# A nanobody against a BrnT toxin, replacement by replacement

The binder in this run covers a patch of a BrnT family toxin from Alphaproteobacteria that is made of loops and short stretches of strand. The patch takes in the start of the chain and two acidic loops, with hydrophobic side chains lying between them.

The target's sequence: MKIAFDPAKDASNIAKHGLSLGGFHGFDTDVVAIVDDRFDYGETRFQARGRINGIGYCVIYVETDEGVRVISVRRAHDKEMRRYE

The starting binder, a 125-residue nanobody: QVQLQESGGGLVQAGGSLRLSCAASGRTSRIFAIGWFRQAPGKEREFVAAIRWINGRTKYVDSVKGRFTISRDNSKNTVYLEMNSLKPEDTAVYYCGAKTLLLSFSMEPGRIDYWGQGTQVTVSS

The predicted pose of the binder on its target:
Amino acid sequence: MKIAFDPAKDASNIAKHGLSLGGFHGFDTDVVAIVDDRFDYGETRFQARGRINGIGYCVIYVETDEGVRVISVRRAHDKEMRRYE
Amino acid sequence: QVQLQESGGGLVQAGGSLRLSCAASGRTSRIFAIGWFRQAPGKEREFVAAIRWINGRTKYVDSVKGRFTISRDNSKNTVYLEMNSLKPEDTAVYYCGAKTLLLSFSMEPGRIDYWGQGTQVTVSS
């Protein structure tokens, strides 16, 4: 499986959230991915929440033939995380 | 879409060693993690060891740490479990399992998408 990202999205994610998309290698915890249907993106996007080294994150991604392409990564507060845990 | 085949099981005396192999075929490009599990008679299938495909991160159940090593062949879709210092309580059917859908390294049996058929490991005292 490969985890890919668009360099323009990576730069935007660093500017917005202080996190590189290239640093995401999966969650340590169980997650449930849901379809992100807030907009018509022209592709199916998934939203997943999980913890990495105890810290909560929310990741937006698409499935690809070789794995996934990551769109955004942000920290998620404990209150948000408890809704999905 | 993913097939898993275990091999390398057998009968060994306590203190001995075995190497299990898990060969993956089919649509292997979506494998996130492969794990080894074991099931003794009358017990539930339990986690033993796992390897995350993209960066080779590993995890182990405490009872096998220092004795078992999980690894993968970079050129093949094959995962190995090197088992050293085997004990009678390691006796079980060993299964490999693959996760393909969730980006989660939590290796609960209920979260495994594909299973192998299992290979028997018997450790005599």

Residues are numbered sequentially along each chain, not by an antibody scheme. Nothing here is measured: the structures are computed, and each change in binding reflects how a prediction model rates that variant's interface. Every trial makes replacements in the binder and is compared with the reference, the best design up to that point.

## S29N+F32D

What does S29N+F32D, in CDR1, do to the predicted strength of the complex? It weakens it, and the model cannot place the variant with confidence.

In the reference, the binder's S29 hydrogen-bonds to the backbone of the target's M1 and D65, while its F32 rests against M1 and G26. Putting a charge where that ring sits is plausibly costly, but this trial cannot separate the two replacements.

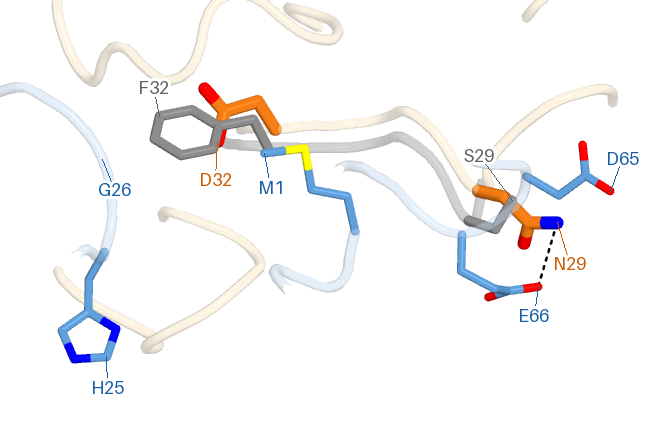
S29N+F32D near the target's M1, G26 and D65, with old side chains in gray, new ones in orange and target residues in blue. The close-ups each come from a single predicted structure, whose polar contacts are dashed; some don't hold up in repeat predictions, and the text doesn't count them.

## R57D+L103S

Is R57D+L103S expected to increase affinity for the target? No, a decrease is expected, again without a reliable pose.

R57, in CDR2, forms a salt bridge with the target's D28, which an aspartate would tend to repel. L103, in CDR3, nestles among the target's M1, F24, Y61 and V68, a hydrophobic group that small, polar serine is poorly suited to fill. Either change could be responsible.

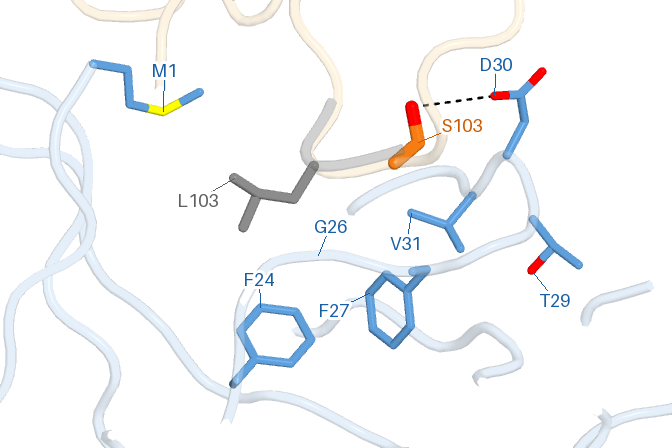
L103S beside the target's M1, F24 and F27.

## N55D

How is N55D, in CDR2, predicted to affect complex formation? It is strongly favoured, and the variant becomes the reference.

The contacts do not explain a gain this large, since asparagine and aspartate both only graze the target's H25. A carboxylate might suit a neighbouring histidine or steady the binder's loop, but both ideas are conjecture.

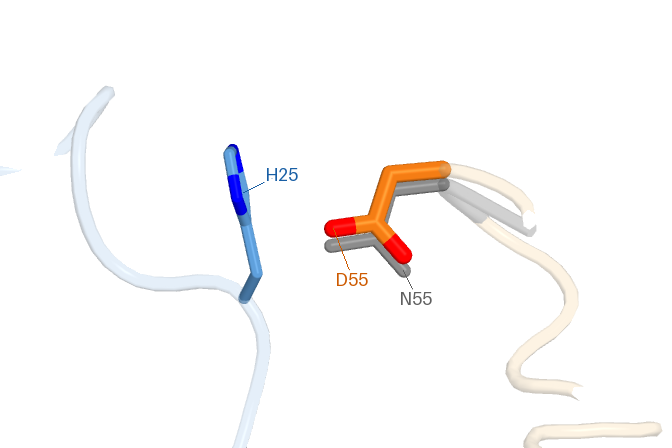
N55D next to the target's H25.

## R111K

With R111K, is binding tightened or loosened? Seemingly neither in the prediction, so the reference stays.

R111, in CDR3, lies against the target's D30 and forms a salt bridge with it. Lysine keeps the touch but loses the bridge, which suggests that this ion pair contributes little.

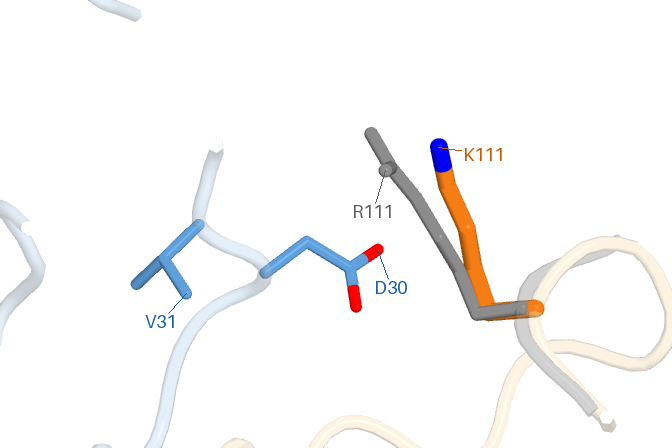
R111K with the target's D30 and V31.

## W53G

What does W53G do to the modelled strength of the complex? Nothing notable, and it is not kept.

The CDR2 tryptophan only brushes the target's M1, and glycine makes no lasting contact. For all its size, the ring appears to add little to this interface.

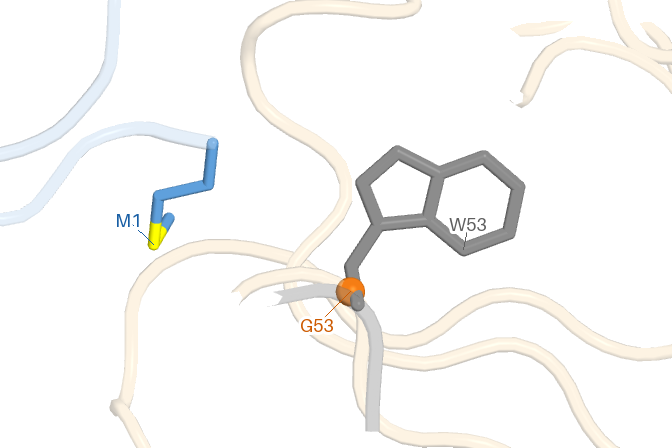
W53G near the target's M1.

## F32L+R57S

Is F32L+R57S expected to raise the binder's affinity? No, a large decrease is expected, and the variant's position on the target is uncertain.

Leucine stays hydrophobic but lacks the flat face that F32 presents to the target's M1 and G26. Serine cannot reproduce the salt bridge from R57 to the target's D28. Both losses could matter, and their shares are unknown.

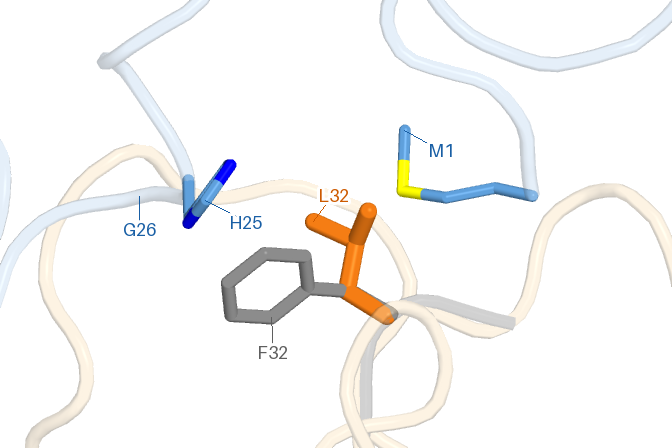
F32L by the target's M1, H25 and G26, with the variant laid onto the earlier design's pose.

## S29Y

What is the predicted outcome of S29Y for complex formation? It is strongly disfavoured.

Tyrosine preserves the backbone hydrogen bond that serine makes with the target's M1, and adds packing against the target's D65 and E66. Those contacts do not account for the drop. An aromatic ring may sit poorly against this acidic loop; in any case, touching more of the target does not guarantee a better design.

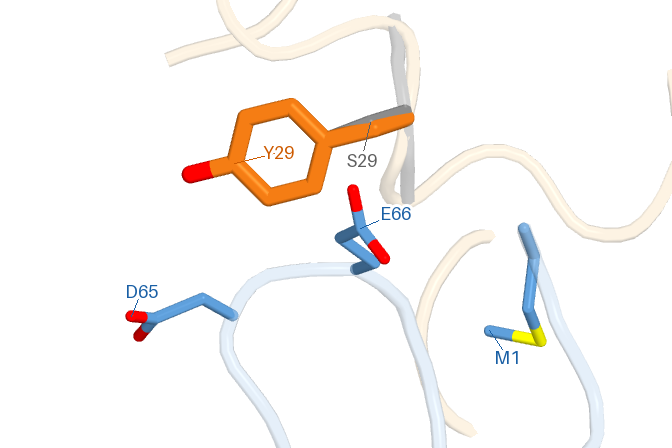
S29Y with the target's M1, D65 and E66.

## W53D

Does W53D tighten or loosen binding? It tightens it, according to the prediction, and is carried forward alongside N55D.

Where tryptophan hardly met the target's M1, aspartate hydrogen-bonds to that residue's backbone. Elsewhere, the binder's R27 gains a salt bridge with the target's D65, while its R30 loses a hydrogen bond to the backbone of the target's T64. Glycine at position 53 made no real difference, so the benefit probably comes from what aspartate adds, more than from removing the ring.

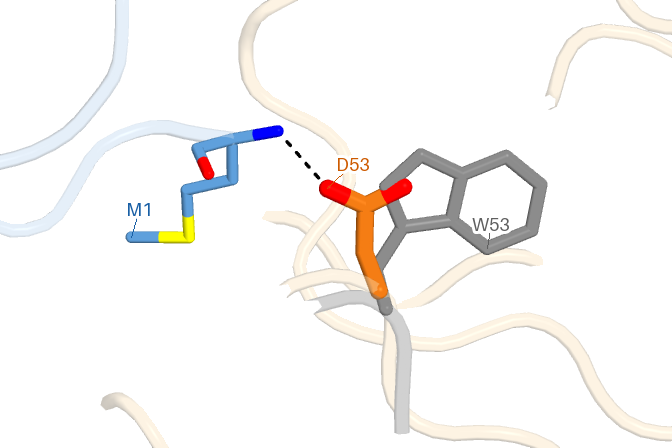
W53D beside the target's M1.

## E108G

What does E108G do to the computed strength of the complex? Very little, and the reference is unchanged.

E108, in CDR3, sits close to the target's D30, a pairing of like charges that looks worth removing. Glycine leaves no steady contact there, while the binder's R30 trades packing on the target's D65 for a hydrogen bond to the T64 backbone. Any repulsion seems mild, or its relief is offset by a more flexible loop.

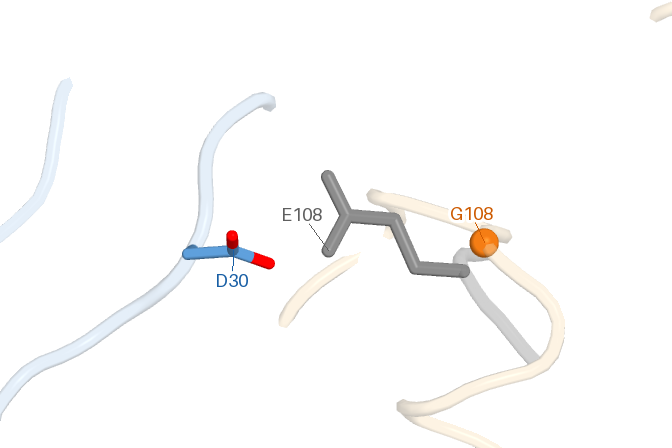
E108G near the target's D30.

## R30E

Should we expect higher affinity from R30E? No, a decrease is expected.

R30, in CDR1, forms a salt bridge with the target's E63 and leans on its D65. Glutamate gives up both and makes only glancing contact with the target's M1. The binder also loses the bridge from its R27 to D65, though its K99 gains one with the target's D30. The likely problem is a negative charge facing an already acidic loop.

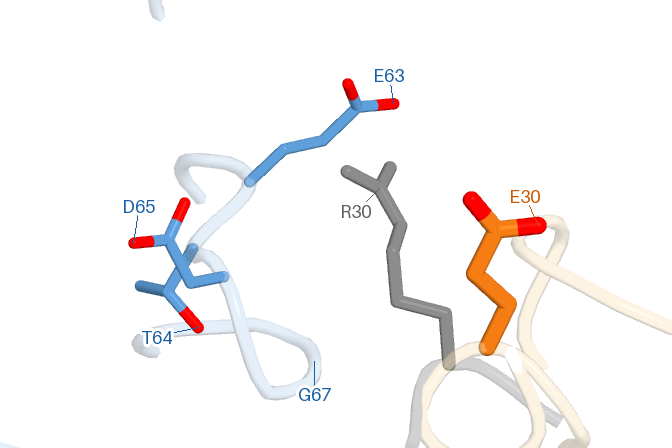
R30E with the target's E63, T64 and D65.

## F32D

How is complex formation predicted to respond to F32D alone? It is strongly disfavoured.

Phenylalanine covers both M1 and G26 of the target, whereas aspartate reaches only M1. The binder's R27 also loses its bridge to the target's D65, and its R30 regains the hydrogen bond to T64. Glycine has no side chain, so a ring can lie close against the backbone at G26, and a short, charged group is probably a poor substitute. This fits both earlier pairs that replaced F32, without clearing their other replacements.

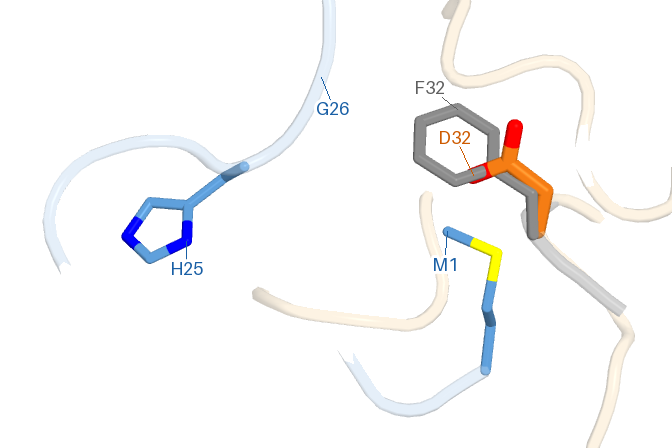
F32D against the target's M1, H25 and G26.

## I54T+L102P

With I54T+L102P, is binding tighter or looser? It is modelled as tighter, and both replacements join the reference.

In CDR2, threonine keeps isoleucine's packing on the target's I3 and H25, and adds a hydrogen bond to the H25 backbone. The binder's neighbouring D55 now settles against H25 too. In CDR3, L102 only skimmed the target's F27, V31, A33 and Y61, whereas proline sits against V31 and A33 and may stiffen the loop.

The gain comes even though the binder's R27 and R30 lose their contacts with the target's D65. Neither replacement is tested alone, so the credit belongs to the pair.

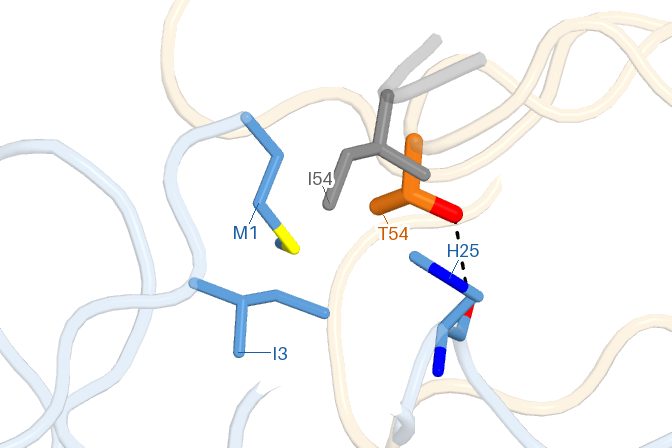
I54T with the target's M1, I3 and H25.

## R111S

What does R111S do to the predicted strength of the complex? Nothing of note, so arginine stays.

Serine drops the salt bridge with the target's D30 and makes no steady contact. As with lysine, that bridge looks dispensable, although a new backbone hydrogen bond between the binder's S106 and the target's D28 may compensate. The binder's R30 also loses its bridge to the target's E63, hinting that the harm from R30E involved more than breaking that pair.

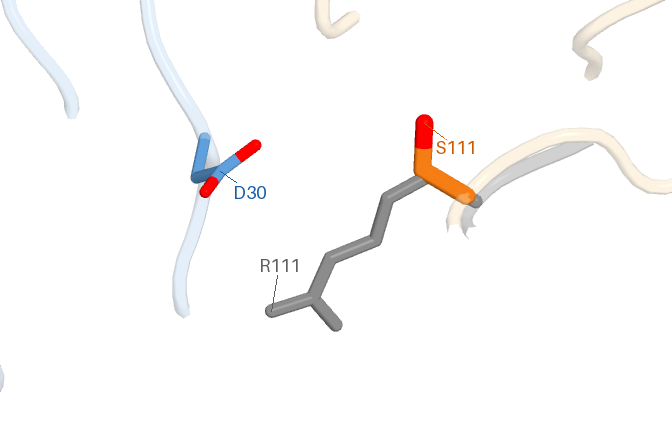
R111S near the target's D30.

## S29R

Is S29R expected to increase affinity? No, essentially no change is expected, and it is not adopted.

In this reference, the binder's S29 lies against the target's E66, and arginine does the same without forming a salt bridge. A long side chain is tolerated here, so size alone seems unlikely to explain the tyrosine result, though that came from an earlier reference.

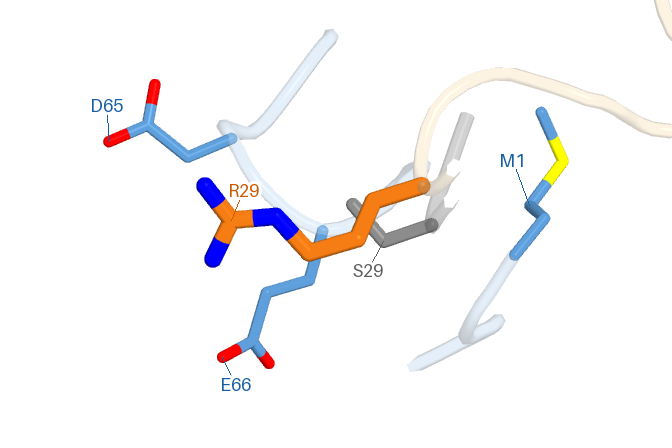
S29R by the target's M1, D65 and E66.

## R57K

What is R57K predicted to do to complex formation? It leaves it about the same, and the reference holds.

Lysine maintains the salt bridge with the target's D28, while the bridge from the binder's R30 to the target's E63 lapses again. Either positive side chain appears to serve at position 57. Both variants that removed this charge fared worse, but each carried a second replacement.

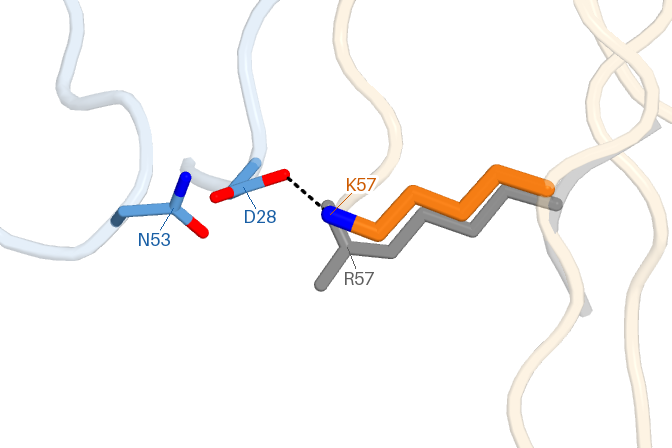
R57K with the target's D28 and N53.

## S29R+S106T

Is binding tightened or loosened with S29R+S106T? Neither, by the look of the model, and the pair is not kept.

This time the binder's R29 adds a salt bridge to its packing on the target's E66. In CDR3, threonine copies serine, resting on the target's T29 and D30 and hydrogen-bonding to D30. The conserved hydroxyl seems to do the same job, and the extra ion pair brings no evident benefit.

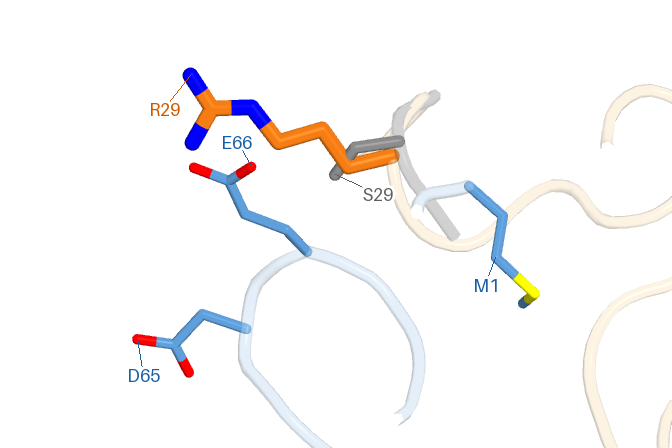
S29R, from the S29R+S106T variant, near the target's M1, D65 and E66.

## What this target wants from a binder

The best design carries W53D+I54T+N55D+L102P. Its modelled interface is confident, and it is predicted to bind far better than the starting nanobody.

Its sequence: QVQLQESGGGLVQAGGSLRLSCAASGRTSRIFAIGWFRQAPGKEREFVAAIRDTDGRTKYVDSVKGRFTISRDNSKNTVYLEMNSLKPEDTAVYYCGAKTLPLSFSMEPGRIDYWGQGTQVTVSS

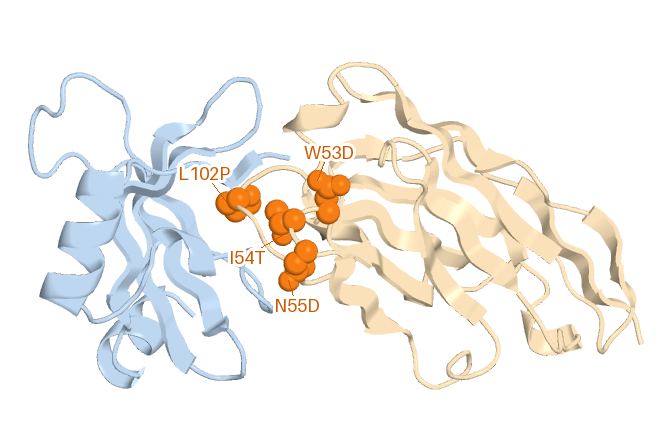
The whole final complex, with the target in pale blue, the binder in pale orange and the side chains that differ from the start as orange spheres.

The predictions favour a hydrophobic centre framed by backbone hydrogen bonds. The binder's F32 covers the target's M1 and G26, and the evidence supports keeping it aromatic. Its L103 meets the target's M1, F24 and V68, with P102 nearby on V31 and A33; both sites look suited to nonpolar side chains, though neither was changed alone. The backbone of the binder's I31 pairs with the target's M1, and those of L103 and F105 with the target's F27.

In CDR2, the predictions favour short polar side chains: aspartate at 53 for the target's M1 backbone, and aspartate at 55 beside its H25. Threonine at 54 also suits H25, though it was only tested together with P102. Arginine or lysine at 57 complements the target's D28, and arginine at 30 faces its E63.

The changes to avoid are an acidic side chain at binder position 30 or 32 and tyrosine at 29, and, less certainly, losing the charge at 57 or the leucine at 103. Adjusting charge at 108 or 111, or adding a salt bridge from 29, is predicted to make little difference.